# A nanobody against a DUF5615 domain-containing protein

## The starting design and how it sits

The starting design is a nanobody (VHH) aimed at a DUF5615 domain-containing protein from candidate division MSBL1. Every structure and binding outcome here is computed, and nothing is measured. Numbering runs sequentially along each chain, without an antibody scheme.

Target sequence: MGKVKILADENVRREVVAILKNLEVNIEHVSEAGRRGLSDKKQLEYANKKGRAVLTHDADFTQISEKTENKGVIYVTKPVSAKREAKEVLDVVDSYEPKEIENLIIFVPQS

Starting nanobody: EVQLVESGGGLVQAGGFLRLSCELRGSTTNPNRMAWFRQAPGKEREFVAGMLGKTYYAEFVKGRFTISRDNAKSTVYLQMSSLKPEDTAIYFCARLVYAGVGSWESAAKYWGRGTQVTVSS

Here is the predicted structure of the unmutated complex.
Amino acid sequence: MGKVKILADENVRREVVAILKNLEVNIEHVSEAGRRGLSDKKQLEYANKKGRAVLTHDADFTQISEKTENKGVIYVTKPVSAKREAKEVLDVVDSYEPKEIENLIIFVPQS
Amino acid sequence: EVQLVESGGGLVQAGGFLRLSCELRGSTTNPNRMAWFRQAPGKEREFVAGMLGKTYYAEFVKGRFTISRDNAKSTVYLQMSSLKPEDTAIYFCARLVYAGVGSWESAAKYWGRGTQVTVSS
Repeated sequence: MGKVKILADENVRREVVAILKNLEVNIEHVSEAGRRGLSDKKQLEYANKKGRAVLTHDADFTQISEKTENKGVIYVTKPVSAKREAKEVLDVVDSYEPKEIENLIIFVPQS
Repeated sequence: EVQLVESGGGLVQAGGFLRLSCELRGSTTNPNRMAWFRQAPGKEREFVAGMLGKTYYAEFVKGRFTISRDNAKSTVYLQMSSLKPEDTAIYFCARLVYAGVGSWESAAKYWGRGTQVTVSS
């Protein structure tokens, strides 16, 4: 069974994506997929098609995902360093199987 | 929107059995992240059992209750056995939408209206 795969929304720093790629996390940034500028609904549709959970800093994205089938959402609730953000994301990838994370909104850093 | 409808409550003698049901309506979502809570008169609502990847039970349950689901019916169950008068409460079903939050109640967003369970001695 594969690990959680991630689509990083445009507001996720490229440094976070680079760190996670170096840690062998399967992650794609929306700019790499040619999906910059899509509505939140379209980005979610793309993520679902590719079997990816969405990494986002956008609270509005969480509201859409509560109403729409999805492969999971990792929501970054406050600014932290890129290293810390990557660590929190890695912990999610290591803690959840893909089917466990479906339709779940995971707040990071954990409270 | 998700609507949760509990059923199966009632009056039962101590030592008895009940099975509570919670149907998810207005959505086709799988009942894979659900929890049961209860609230006795004058007390705070408390977690009873939950399904979030694994199953979890409050300490007071001690093997007497089992949470389960039927995906085809979009329904989650609470099988209750060895019931005691202190189990008397309104039992609520909830849909869990969040993780990385501080409590089971904070993880829940959608709530049913509850079903009364009364256990007589």

CDR3 lies along a target strand, with binder V97 and A99 making backbone hydrogen bonds to target I105, and A99 also to F107. Binder A99 rests against target L104 and I106, and binder V101 against F107. Binder Y98 hydrogen-bonds to target E66 and leans on E66, I105 and F107, while binder K109 forms a salt bridge with E66. From CDR1, R33 reaches the target loop just before the strand.

Each candidate is made from, and compared with, the baseline: the best design up to that point.

## The strand pairing and CDR1

Following Y98W, the binder is predicted to bind far less tightly. The tyrosine hydrogen-bonds to target E66 and lies against I105 and F107, whereas the tryptophan candidate has no reliable pose. The larger ring lacks the hydroxyl and may fit this surface poorly.

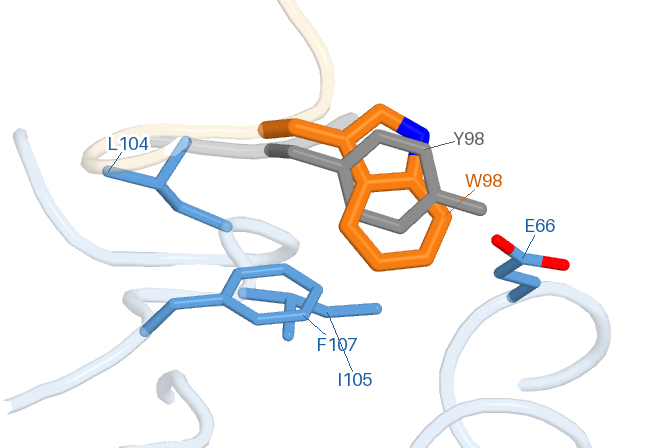
Y98W near target E66, I105 and F107, with the old side chain gray, the new one orange and target residues blue. In every panel, a dashed line is a polar contact in that particular model; the text goes by what most predictions agree on, which may be fewer bonds.

V97I versus the baseline comes out about equivalent in predicted binding. Isoleucine keeps the backbone bond to target I105, and its side-chain contact shifts from I105 to E66. Trading one greasy contact for another seems to gain nothing, and the baseline stays.

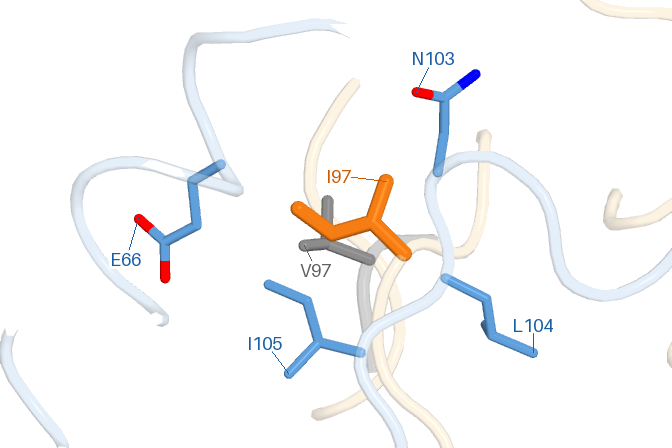
V97I beside target E66 and I105.

Judged against the baseline, the R33Q candidate's predicted hold is firmer. Arginine hydrogen-bonds to the backbone of target E102 and N103 and touches N103 and L104. Glutamine bonds to the backbone of E100 and E102 and still touches L104. A shorter, neutral amide may suit these backbone groups better. R33Q enters the baseline.

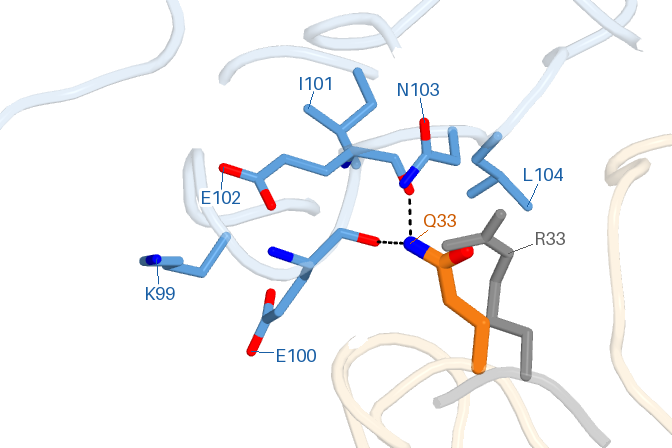
R33Q with target residues K99 through L104.

After T28I, the binder is expected to bind much more weakly. In the baseline, CDR1 residue T28 touches and hydrogen-bonds to target E69. Isoleucine has no hydroxyl to offer, which may explain why no dependable complex emerges.

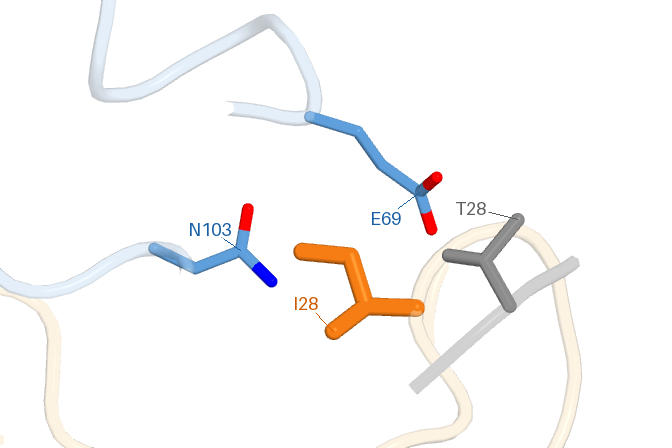
T28I near target E69 and N103.

N32Y, G53P and V97Q together compare as far better than the baseline in predicted binding. In CDR1, N32's hydrogen bond to the target K99 backbone gives way to a tyrosine lying against K99 and E100. In CDR2, G53 only grazes target E100, whereas proline rests on both Y96 and E100. In CDR3, Q97 keeps the backbone bond to target I105, and adds contact with E66 and a hydrogen bond to its backbone. This candidate alone cannot divide the credit, and all three edits are carried forward.

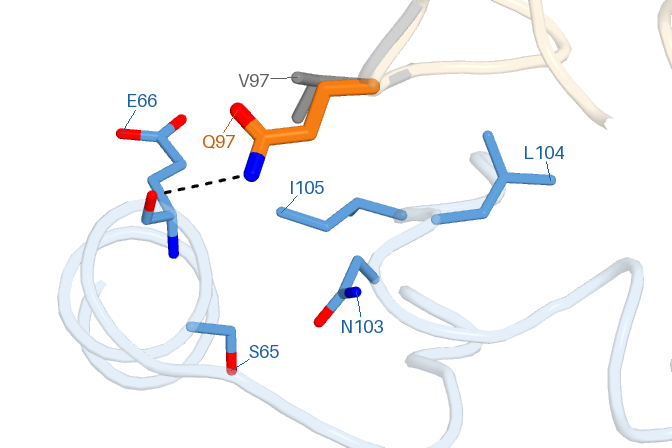
V97Q with target S65, E66 and N103 through I105.

## CDR3 and the surface around target L104

Set against this new baseline, A99F has a far looser predicted hold. Alanine pairs its backbone with target I105 and F107 and points its methyl at I106. With phenylalanine the complex cannot be modelled with confidence, perhaps because the ring crowds the paired strands.

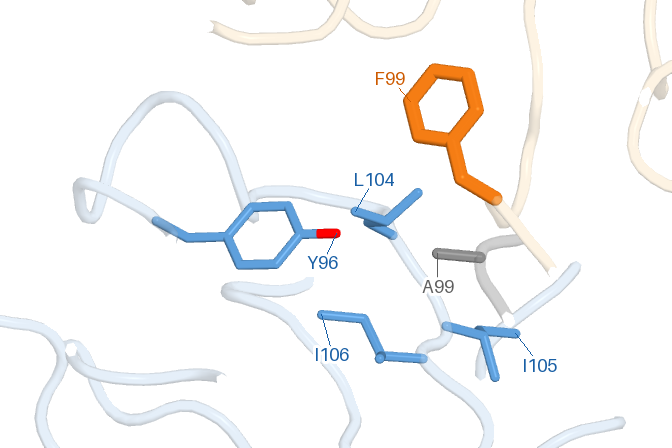
A99F laid onto the earlier design's pose, near target Y96, L104, I105 and I106.

Following S106E in CDR3, the binder is predicted to bind far less tightly. Neither serine nor glutamate keeps a steady contact with the target, so the contacts do not explain the loss.

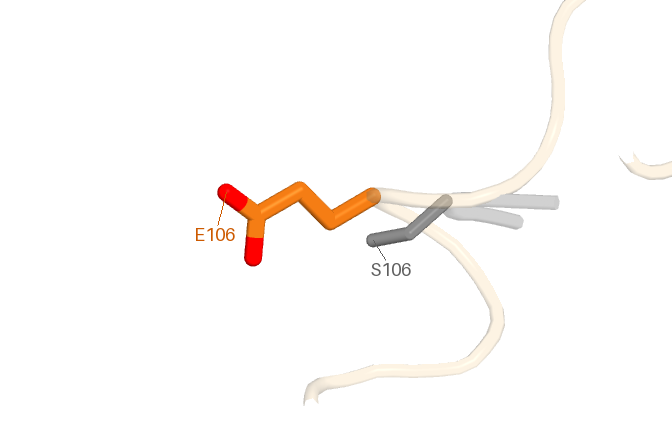
S106E, with no target residue close enough to draw.

L96F versus the baseline is predicted to be far worse. Binder L96, just ahead of the paired stretch of CDR3, only brushes target L104, yet the phenylalanine candidate lacks a trustworthy pose. The leucine may matter mainly for supporting the loop.

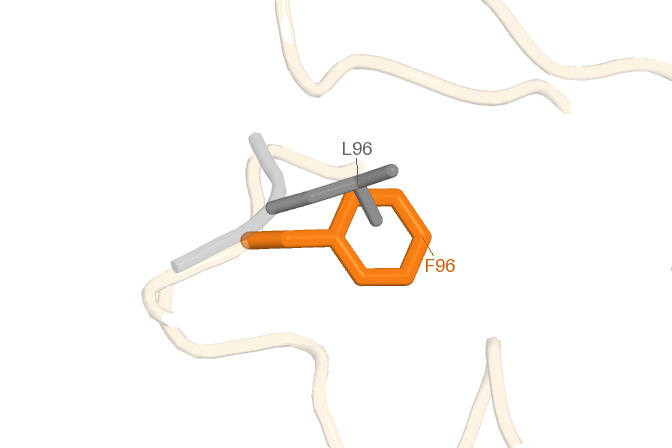
L96F laid onto the earlier design's pose, with no target residue close enough to draw.

Judged against the baseline, L96V's expected hold is also far looser. Again the faint contact with target L104 gives way to an uncertain pose. Since both a larger and a smaller hydrophobic side chain lose, leucine's particular shape probably counts.

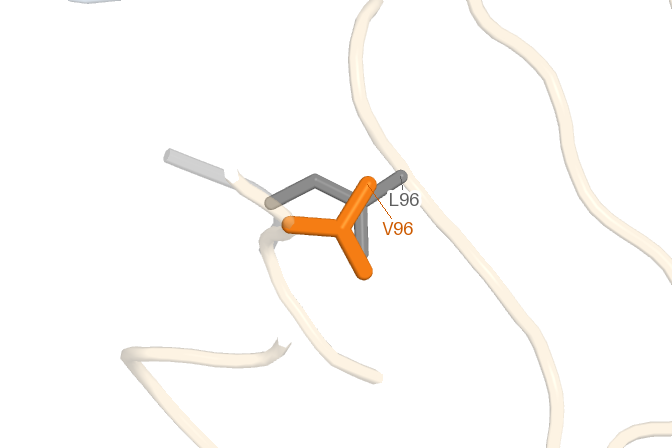
L96V laid onto the earlier design's pose, with no target residue close enough to draw.

With Q97V, which restores the starting residue, predicted binding is much weaker. Valine keeps the backbone bond to target I105 but loses both the contact with E66 and the hydrogen bond to its backbone. This isolates Q97 as a contributor in this baseline. Its amide probably supplies a bond that neither valine nor isoleucine can.

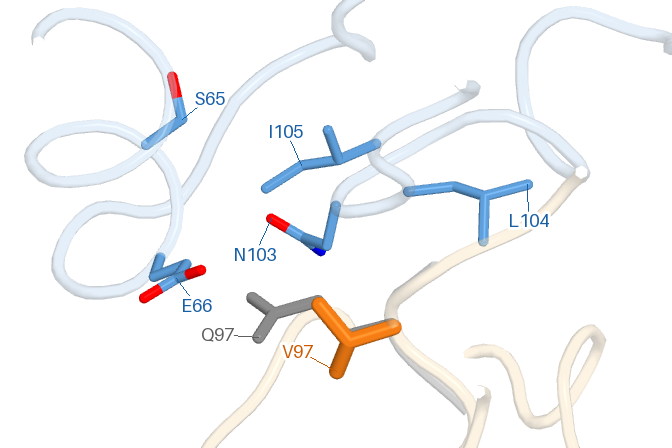
Q97V with target S65, E66 and N103 through I105.

L52V compares as far worse than the baseline in predicted binding. The CDR2 leucine sits against target L104, and the valine candidate settles into no convincing pose. Valine may be too short to complete this hydrophobic contact.

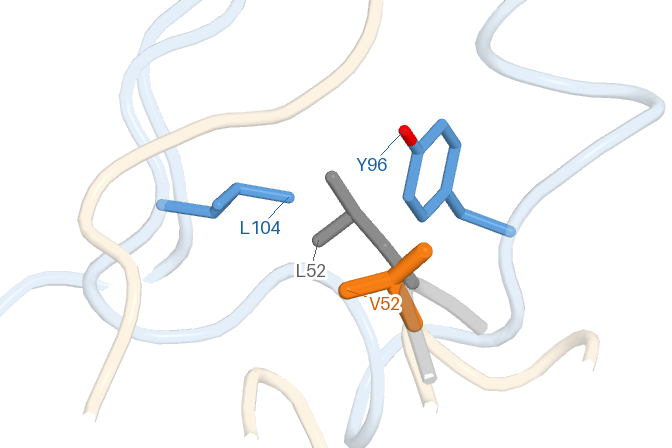
L52V laid onto the earlier design's pose, near target Y96 and L104.

Relative to the baseline, Y98R has a far looser computed hold. Arginine could in principle pair with target E66, but no reliable complex results. As with tryptophan, the loss suggests that the site favors tyrosine's combination of a hydroxyl for E66 and a modest ring for I105 and F107.

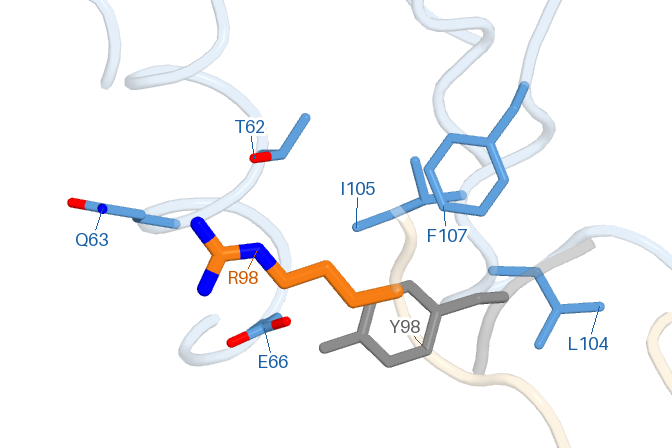
Y98R near target T62, Q63, E66, I105 and F107.

Following A99L, the binder is expected to bind far less tightly. Leucine keeps both backbone bonds and the contact with target I106, and also reaches Y96 and L104. However, binder L52 loses its own contact with L104. Together with A99F, this suggests that bulk at position 99 disturbs the neighboring fit, even when it adds contacts.

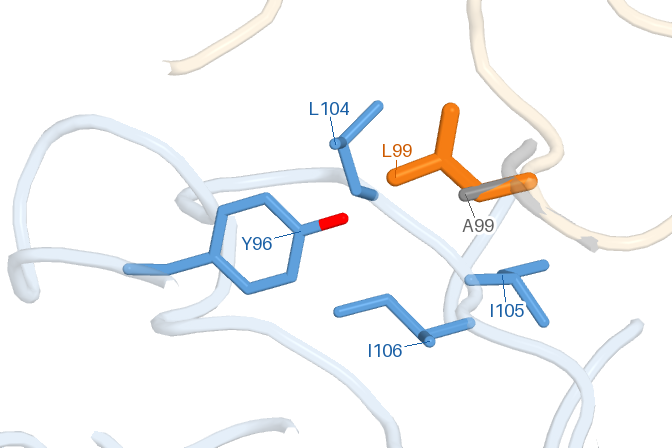
A99L among target Y96, L104, I105 and I106.

## The helix side and the CDR3 glycines

Y32N, a return to the starting residue, is predicted to be far worse than the baseline. The tyrosine lies across K99 and E100 of a target helix, and without it the pose becomes uncertain. Asparagine was compatible with a pose in earlier designs, but this baseline appears to depend on the ring.

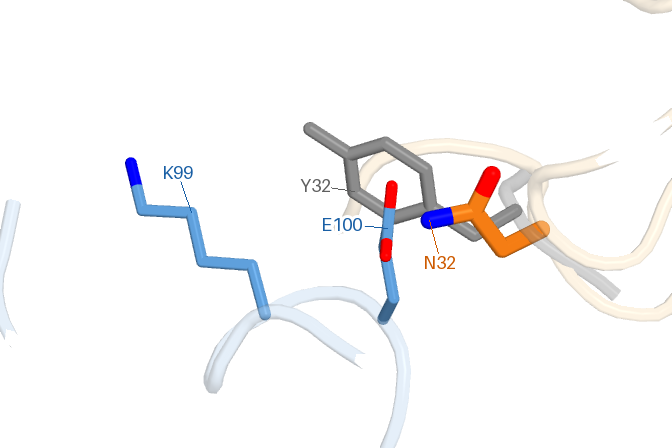
Y32N laid onto the earlier design's pose, beside target K99 and E100.

Judged against the baseline, the G102P candidate's predicted hold is firmer. Neither residue at this CDR3 position steadily touches the target, so the contacts offer no explanation. Proline restricts the backbone and might steady the loop in a useful shape. G102P joins the baseline.

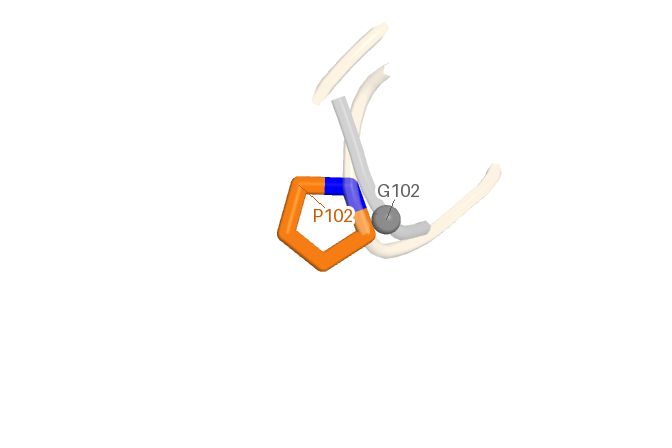
G102P, with no target residue close enough to draw.

After G100D, the binder is predicted to bind much more weakly. This CDR3 glycine only skims target F107 and Q110, and the aspartate candidate has no dependable pose. There may be little room for a charged side chain, or the loop may need a bend that glycine makes easily.

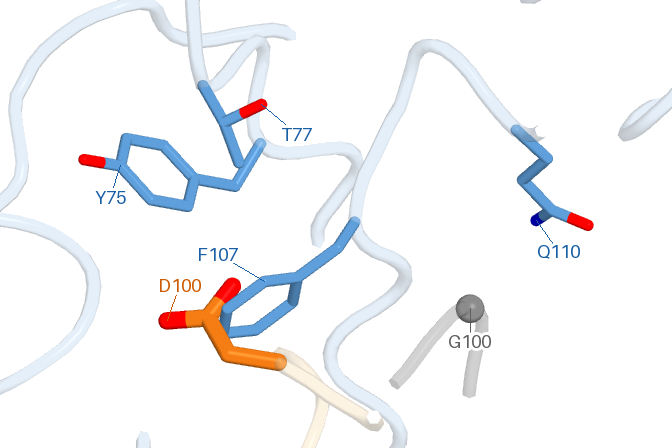
G100D laid onto the earlier design's pose, near target Y75, T77, F107 and Q110.

Y32D versus the baseline is far worse in predicted binding. Where tyrosine rests on target K99 and E100, aspartate hardly reaches them. Like asparagine, it is probably too short to cover their side chains, and its charge may also be unwelcome beside E100.

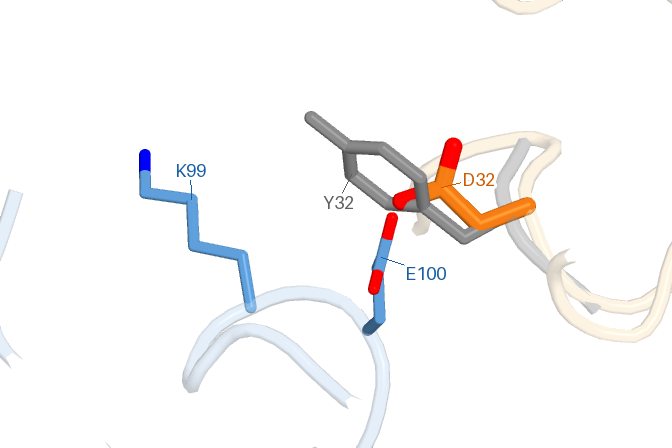
Y32D beside target K99 and E100.

Against the baseline, the candidate combining Y32R, L96Y and Y98H has a far looser expected hold. It replaces the ring on target K99 and E100, the leucine near L104 and the tyrosine bonded to E66, and yields no credible pose. Each position has been sensitive to other edits, so no single one can be blamed.

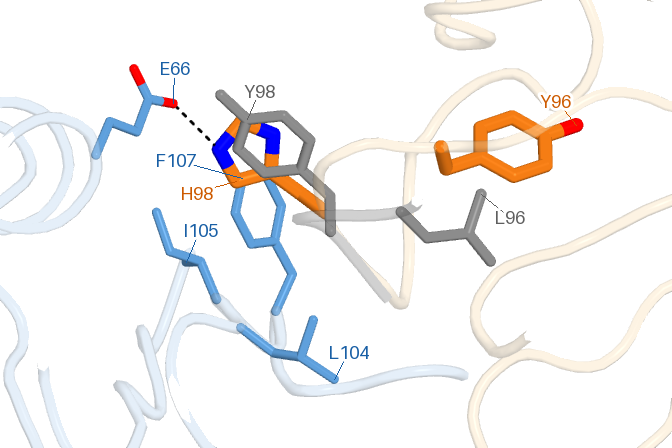
Y98H and L96Y with target E66, L104, I105 and F107.

Following P53I, the binder is predicted to bind far less tightly. Proline nestles against target Y96 and E100, while the isoleucine candidate cannot be placed reliably. Proline's compact ring, or its restraint on the CDR2 backbone, may matter more than hydrophobicity alone.

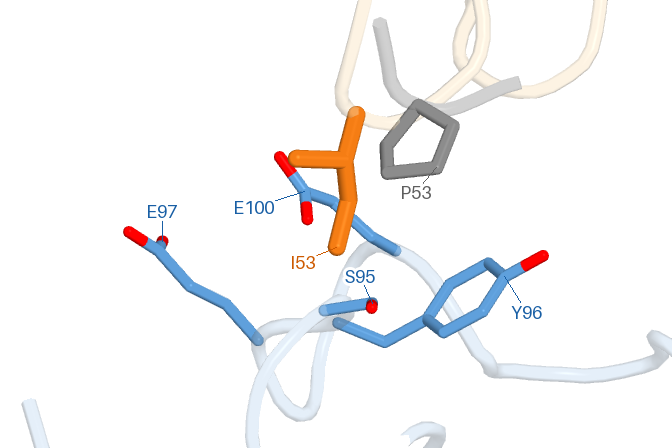
P53I laid onto the earlier design's pose, near target S95, Y96, E97 and E100.

## The final design

The best design overall carries N32Y, R33Q, G53P, V97Q and G102P. It is predicted to bind far better than the starting nanobody, with a confidently modelled interface.

Final nanobody: EVQLVESGGGLVQAGGFLRLSCELRGSTTNPYQMAWFRQAPGKEREFVAGMLPKTYYAEFVKGRFTISRDNAKSTVYLQMSSLKPEDTAIYFCARLQYAGVPSWESAAKYWGRGTQVTVSS

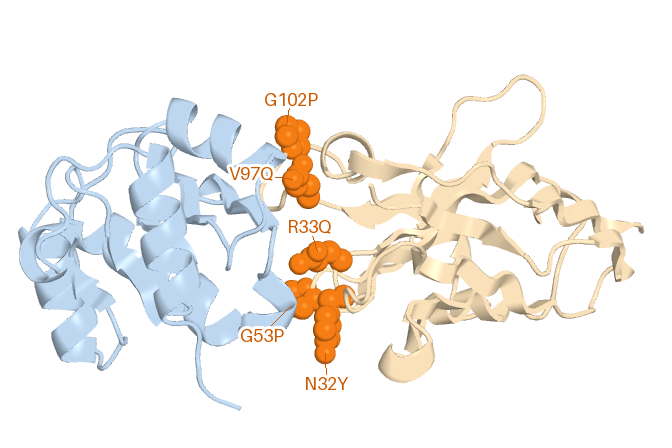
The whole final complex, with the target pale blue, the binder pale orange and side chains that differ from the start as orange spheres.

## What the target wants

The predictions favor a CDR3 whose positions 97 and 99 pair with the backbone of target I105 and F107. Along that stretch they favor glutamine at 97 to reach the target E66 backbone, tyrosine at 98 to bond with E66 and cover I105 and F107, and a small alanine at 99. Binder V101 also covers F107, though its role is untested.

On the helix side, they favor tyrosine at binder 32 over target K99 and E100, and glutamine at 33 for the backbone of E100 and E102. In CDR2, they favor leucine at 52 against target L104 and proline at 53 against Y96 and E100.

Binder residues with little or no target contact also count: the predictions favor L96, G100, P102 and S106, and keeping T28, which bonds to target E69 in an earlier baseline. They argue against bulk at binder 99, short polar side chains at 32, tryptophan or arginine at 98, and acidic residues at 100 or 106.